Nanobody substitutions against an ASCH domain-containing protein

The surface this nanobody covers is a mostly helical patch on an ASCH domain-containing protein from the Terrabacteria group. One side is a short helix rich in proline and alanine. The other is a glycine-tyrosine-glycine loop with arginines nearby. All structures and binding effects described here come from modelling, and none is an experimental result.

Target sequence: MAEAVILFKPCHVAPILARAKTQTRRLHVPFRWRVGAVHGCFTDMRRGARPFARVRILRRWSEPLGAISEADARAEGYGSREDYLRAFEEINRKAGAVDLGREVSCYEFELVEEG

Starting nanobody: QVQLVESGGGSVQAGGSLRLSCAASGYTSSIKIMGWFRQAPGKEREGVAALFIKVGITYYADSVKGRFTVSLDNAKNTVYLQMNSLKPEDTALYYCAALDRYVVDPFRPSNYDYWGQGTQVTVSA

Predicted starting complex, target first:
């Protein structure tokens, strides 16, 4: 079964592998990834690229971007809501201004261990 | 709780090498990320290199990739920054910093809880 891949920035690799980043928020609507599904995580879509990790989606929900709690910002791997929101805006700047009322698809995930 | 002391700074000619040391003491078992930062006169403090302790993954600023290497000696609680092919633009006060949690942006100074006093690196043309 070919599962959709999840792209992350290189700076997310270490926090995910350390199990400190366990959430991600995306601008896509509706949801793209299903609860229970396992996805390969990549920083590069070039042919021959290998995933740096595999994750299982544990839960998903939708909320306005500005509704992120301090606890969820830490689960995103940031020290605060402010740091997360600044980074989100920088990452998505090409999409134009992303206001705090914009709905985002939220996912909580866990690393899949090799068996 | 954690104290950091840098050493190894000095003056070299362009193309030379220096190895900075950052000795950590106190409650060092809590440290998750060690970062190296630098600040040149009239400029903002910038991230240079970072090491995620548990997973052993390192990050480098684009301006130093291929020239600088960060490493850890666990037995001595000491992080090193090996600086090769030094340029006059590398002249700065170099700081080590420690963070007791993992974060996505290891080059943001405001994330770090503990700082050393800095060691000067001067690279002459």

Numbering runs sequentially along each chain, with no antibody scheme applied. The binder's CDR2 lies along the target helix from Pro10 to Ala18, with binder Val55 against target Leu17 and Ala18, and binder Ile57 against target Ala14. CDR3 reaches from that helix to the target loop from Gly77 to Gly79. Each step makes one substitution in the running best, initially the starting nanobody, and is compared with it.

The first step is Y59L in CDR2. Binder Tyr59 hydrogen bonds to the backbone of target Pro10 and Ala14, and rests against both residues and Cys11. Predicted binding is weaker, so the starting design stays. The leucine variant has no reliable modelled placement. Leucine is shorter and has no hydroxyl, so it probably cannot replace the tyrosine's hold on the helix.

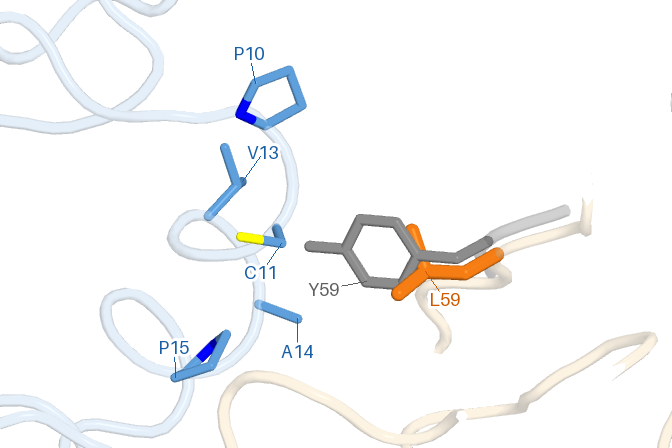
Y59L beside target Pro10, Cys11 and Ala14, with the old side chain gray, the new one orange and target residues blue. Here and below, any dashes link polar atoms that lie close in one sampled model; the text follows the consensus of the predictions, so the two can differ.

R101Y changes a CDR3 arginine that sits near another positive charge, target Arg74. The variant is a better predicted binder and becomes the running best. Tyr101 lies against Arg74, so the gain could come from relieving repulsion, from the new ring contact, or from both.

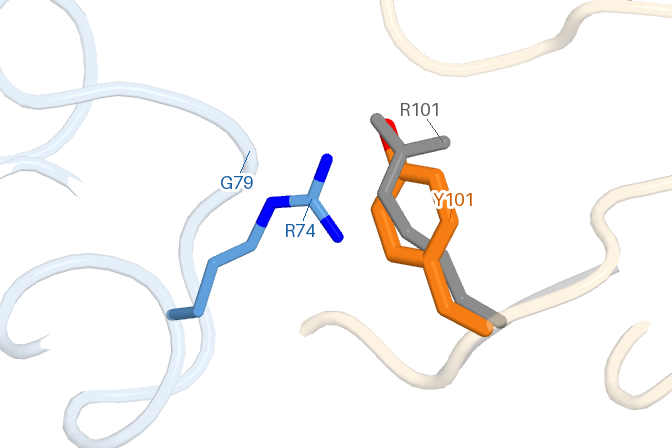
R101Y with target Arg74 and Gly79.

F52S replaces the CDR2 phenylalanine that covers target Ala14 and Pro15. Predicted affinity is much lower, and Phe52 is kept. The complex can no longer be modelled with confidence. Alanine and proline present a nonpolar surface that suits an aromatic ring, and a small polar serine would likely leave it uncovered.

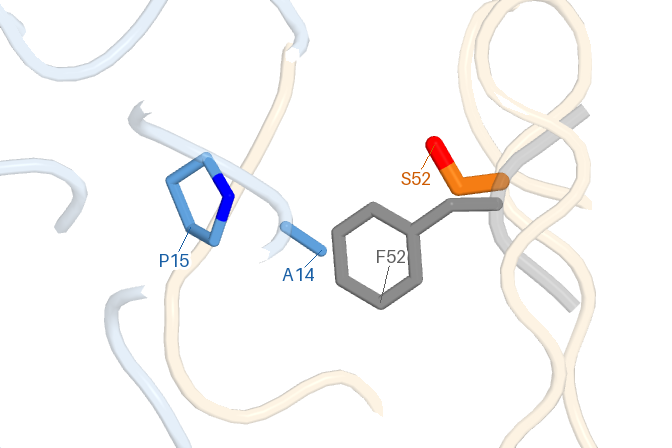
F52S with target Ala14 and Pro15.

Next comes V104E in CDR3. Binder Val104 sits among target His12, Pro15, Gly77 and Tyr78, and its backbone hydrogen bonds to that of Gly77. This variant is predicted to bind far more weakly and is dropped. No dependable pose emerges. Glutamate would bring a longer chain and a charge into an enclosed spot, where shedding water is probably costly.

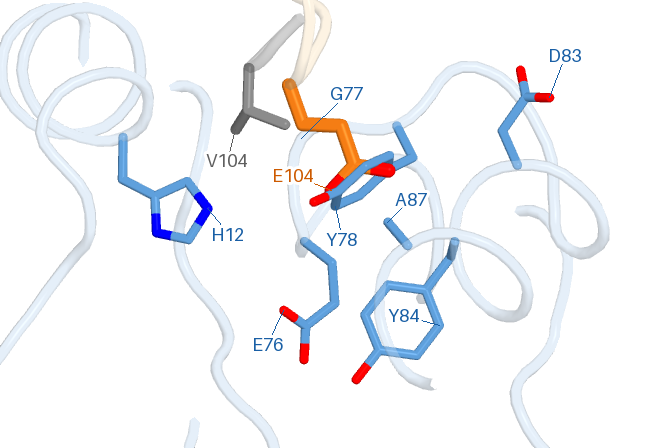
V104E laid onto the earlier design's pose, with target His12, Gly77, Tyr78 and Asp83.

Y59S removes the ring of binder Tyr59, which in the running best touches target Cys11 and Ala14 and still bonds to the Pro10 and Ala14 backbone. It ranks far worse, so tyrosine stays. The variant's position on the target is uncertain. Serine has a hydroxyl, but presumably holds it much too close to its own backbone to reach the helix.

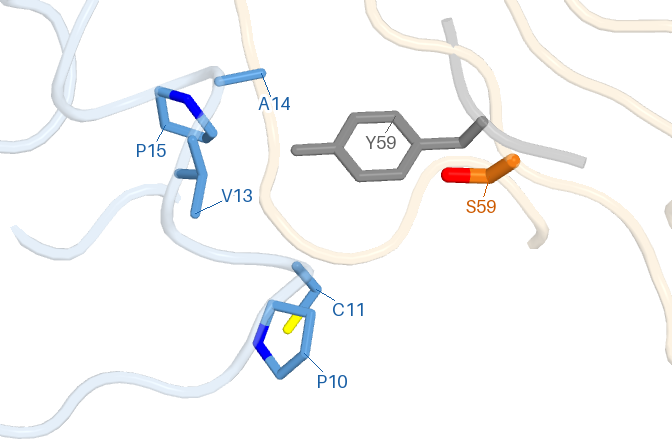
Y59S with target Pro10, Cys11 and Ala14.

Y59D puts an acid in place of the same helix-bonding tyrosine. Predicted binding is much weaker and the substitution is discarded. Again the model settles on no convincing arrangement. Aspartate is short and, when ionized, cannot donate a hydrogen bond to a backbone carbonyl.

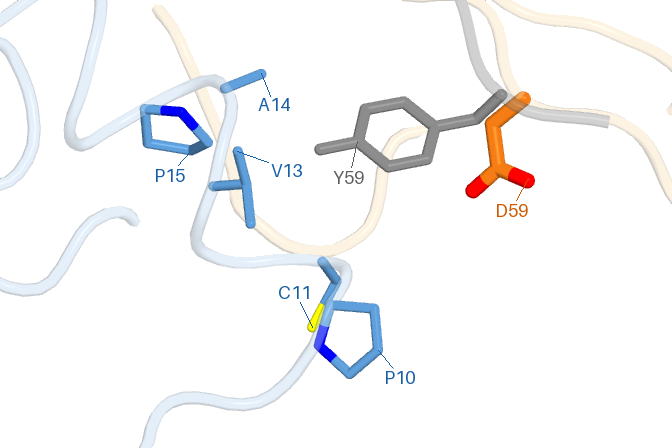
Y59D near target Pro10, Cys11 and Ala14.

Y59F keeps the ring that meets target Cys11 and Ala14, deleting only the hydroxyl that bonds to the target backbone. The result is a far poorer predicted binder, and the running best is unchanged. Even this small change leaves no trustworthy pose. Because only one oxygen separates the two residues, this is good evidence that the hydroxyl's hydrogen bonding matters and ring contact alone is insufficient.

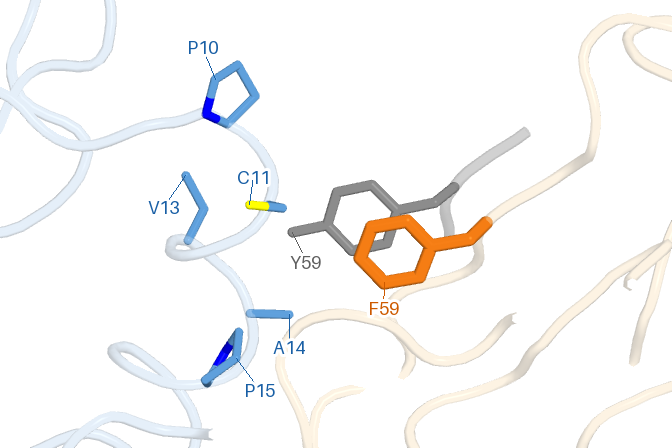
Y59F against target Pro10, Cys11 and Ala14.

Y59I swaps that tyrosine, with its ring contacts and backbone bonds, for a branched aliphatic residue. Predicted affinity is far lower, and Tyr59 remains. The binding geometry is unresolved, but the result fits the other substitutions here, none of which can put a hydroxyl at the end of a long, rigid side chain.

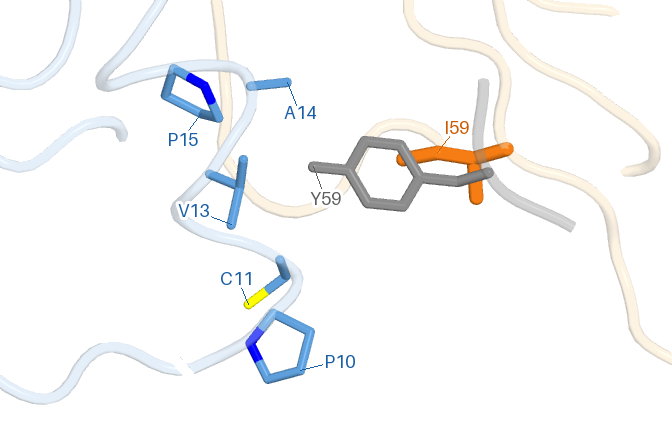
Y59I alongside target Pro10, Cys11 and Ala14.

V104I adds one carbon to the binder valine nestled between target His12, Pro15, Gly77 and Tyr78. It ranks much worse and is not carried forward. The model cannot place this variant reliably. Isoleucine has much the same chemistry as valine, which suggests that space is the limitation.

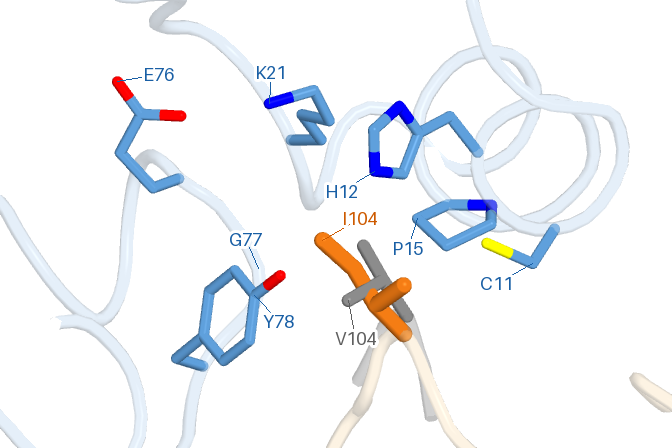
V104I among target His12, Pro15, Gly77 and Tyr78.

Y102G strips the side chain from a CDR3 tyrosine that contacts target Ala18 and Ala20, at the end of the helix. Predicted binding is far weaker, so the running best stands. No well-defined complex is obtained. Glycine gives up the nonpolar contact and adds backbone flexibility, and either could unsettle the loop.

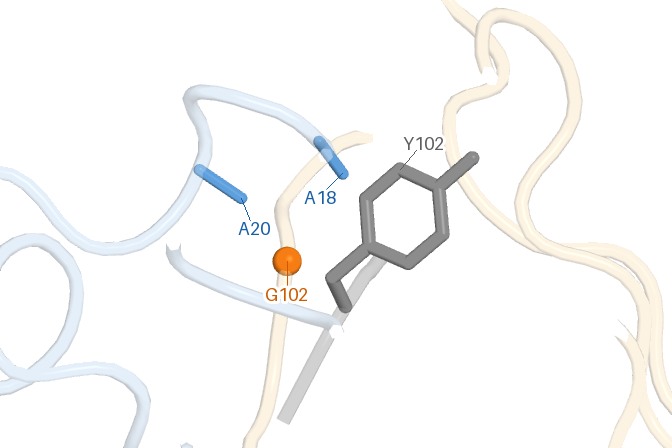
Y102G with target Ala18 and Ala20.

Y102I puts a branched hydrocarbon in place of the same ring on target Ala18 and Ala20. The variant is predicted to bind much more tightly and becomes the running best, now carrying R101Y+Y102I. Ile102 keeps the Ala20 contact and meets Pro15 instead of Ala18. A compact nonpolar side chain probably fits this stretch better than a long ring, and its branching may also steady CDR3.

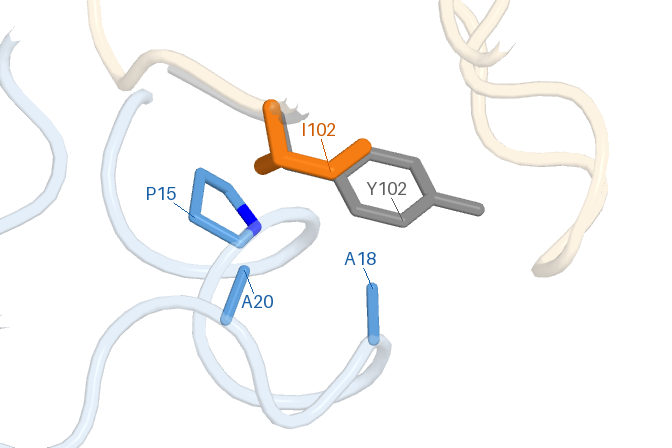
Y102I with target Pro15, Ala18 and Ala20.

V104I is now made with Ile102 present. Binder Val104 still touches target His12, Pro15, Gly77 and Tyr78, with its backbone bond to Gly77. Predicted affinity is lower, and valine is retained. This time a pose is available: Ile104 keeps all those interactions and also reaches target Cys11 and Lys21. Touching more residues need not mean a better fit, and the extra carbon may be crowding the site.

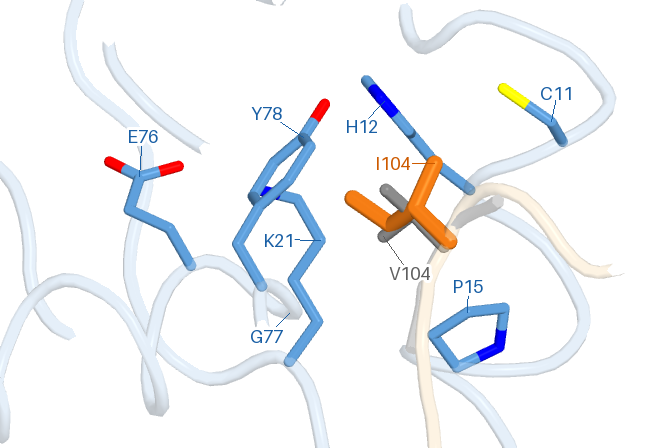
V104I with target Cys11, His12, Pro15, Lys21, Gly77 and Tyr78.

V103A trims a binder valine that only grazes target Pro15, Gly77 and Gly79. It gives a much poorer predicted binder and is set aside. Ala103 still brushes Pro15 and Gly77, but over in CDR2, binder Val55 loses contact with target Ala14 and Leu17. The slight local change does not explain so large an effect. Val103 may support the loop shape that seats the whole nanobody.

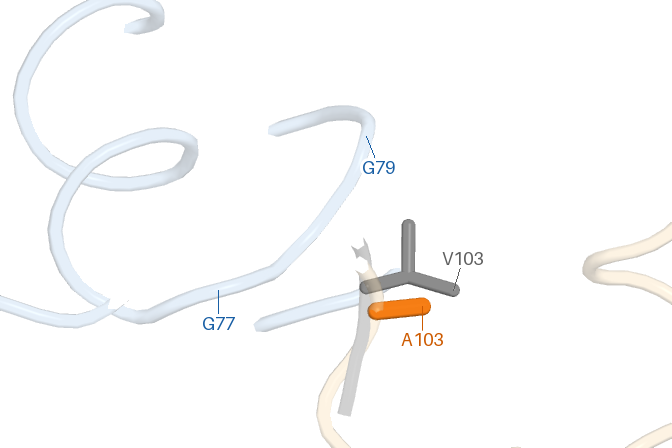
V103A near target Gly77 and Gly79.

Y101A removes the binder ring at position 101, which by now makes only glancing contact with target Arg74 and Gly79. Predicted binding is about the same, and the running best keeps Tyr101. Alanine has no steady target contact, while binder Ile102 picks up target Ala18. With the ring dispensable here, the earlier gain from R101Y probably came mainly from removing the positive charge.

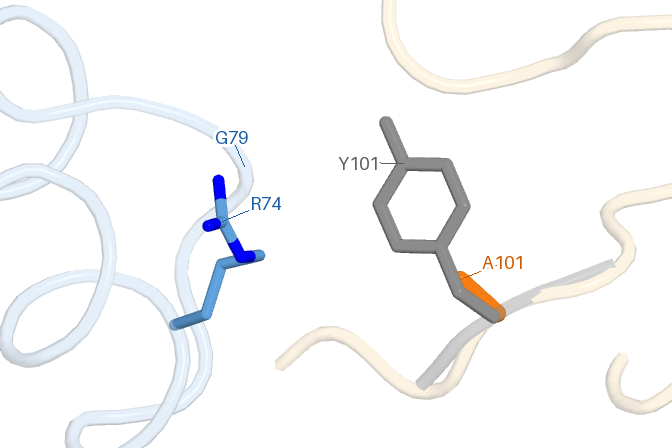
Y101A with target Arg74 and Gly79.

D105E lengthens a CDR3 aspartate that has no consistent contact with the target. Predicted binding is stronger, and Glu105 joins the running best. The glutamate lies against target Tyr78 and forms a salt bridge with target Arg86. Both acids carry the same charge, so the benefit likely comes from reach, with one more methylene bringing the carboxylate to the arginine.

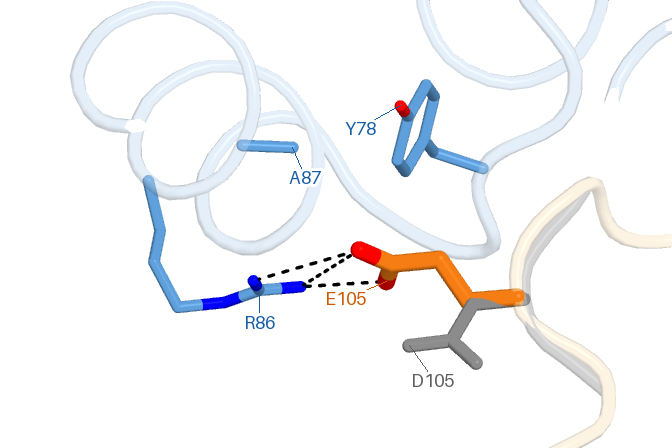
D105E with target Tyr78, Arg86 and Ala87.

F52Y adds a hydroxyl to the binder ring covering target Ala14 and Pro15. Predicted affinity is essentially unchanged, and phenylalanine stays. Tyr52 covers the same residues and forms no new hydrogen bond to the target, so the ring appears to do the work.

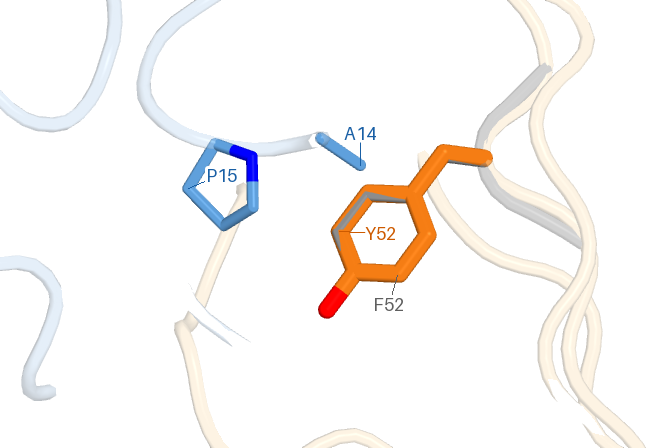
F52Y over target Ala14 and Pro15.

V104Q brings a neutral amide to the place where binder Val104 meets target His12, Pro15, Gly77 and Tyr78. The variant is predicted to bind far more weakly and is not kept. Gln104 nevertheless preserves those contacts and the Gly77 backbone bond, and adds hydrogen bonds to His12 and Tyr78. These presumably fail to repay the cost of fitting and dehydrating a longer polar chain.

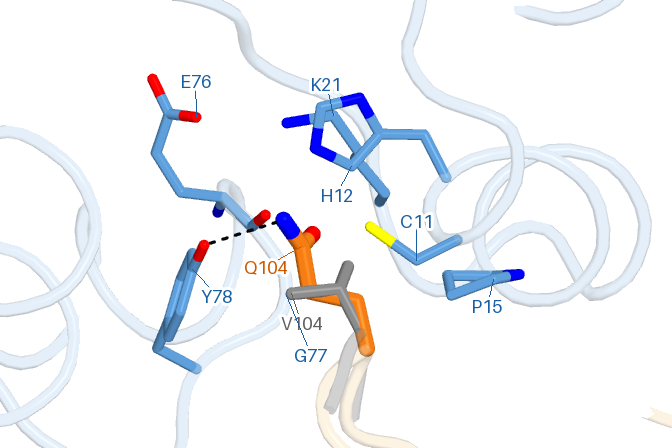
V104Q among target His12, Pro15, Gly77 and Tyr78.

F52W enlarges the binder's aromatic cover over target Ala14 and Pro15. It ranks far worse, leaving Phe52 in place. Tryptophan still touches both residues, but binder Tyr59 loses its contact with Ala14 and its hydrogen bond to that residue's backbone. The bulkier ring seems to disturb a neighboring anchor.

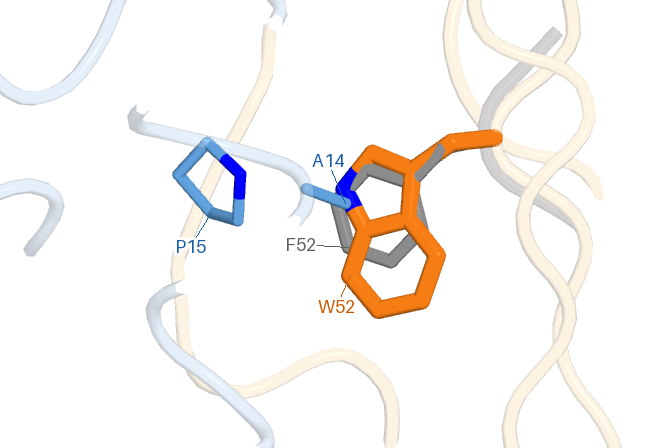
F52W against target Ala14 and Pro15.

V104L substitutes a longer nonpolar residue for the binder valine enclosed by target His12, Pro15, Gly77 and Tyr78. Predicted affinity is much lower, so Val104 stays. Like isoleucine, leucine keeps the original contacts and the Gly77 backbone bond while extending to target Cys11 and Lys21. Every replacement tried here is larger than valine, so limited room is the simplest shared explanation.

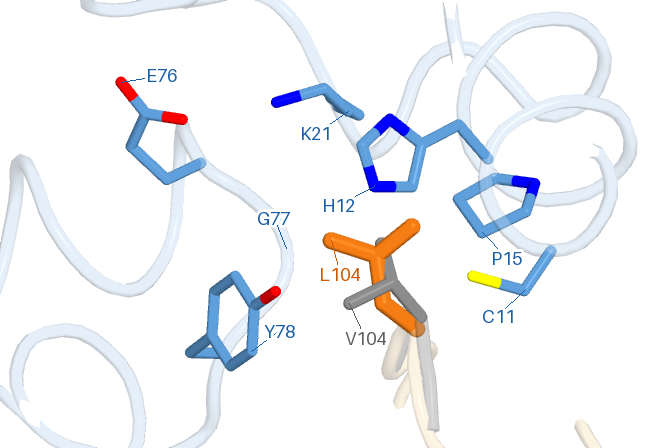
V104L with target Cys11, His12, Pro15, Lys21, Gly77 and Tyr78.

The best design overall is R101Y+Y102I+D105E. It is a far better predicted binder than the starting nanobody, and its interface is modelled with confidence.

Final sequence: QVQLVESGGGSVQAGGSLRLSCAASGYTSSIKIMGWFRQAPGKEREGVAALFIKVGITYYADSVKGRFTVSLDNAKNTVYLQMNSLKPEDTALYYCAALDYIVVEPFRPSNYDYWGQGTQVTVSA

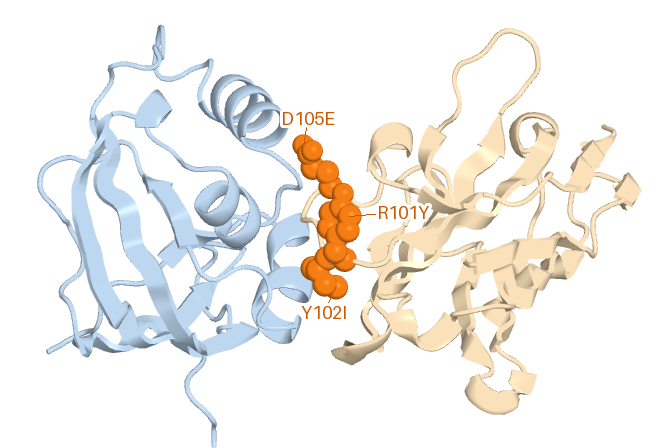
The final complex, with the target pale blue, the binder pale orange and the side chains of R101Y+Y102I+D105E as orange spheres.

Against this target, the predictions favor closely fitted nonpolar contacts along the helix, secured by hydrogen bonds to the target backbone. In CDR2, binder position 59 wants tyrosine, whose hydroxyl can reach target Pro10 and Ala14. Position 52 wants a single aromatic ring, phenylalanine or tyrosine, over target Ala14 and Pro15. Binder Val55 and Ile57 also line the helix, but their preferences are untested.

In CDR3, the predictions favor isoleucine at 102 against target Pro15 and Ala20, valine at 103 despite its light contact, and valine at 104, whose backbone pairs with target Gly77. Near the target's arginines, they favor a neutral residue at 101 by Arg74 and glutamate at 105 to reach Arg86. Binder Arg108 remains close to target Arg86, a like-charge pairing that no step examines. The changes they argue against are losing the tyrosine at 59, serine or tryptophan at 52, a positive charge at 101, glycine at 102, alanine at 103, and larger side chains at 104, even ones that add contacts.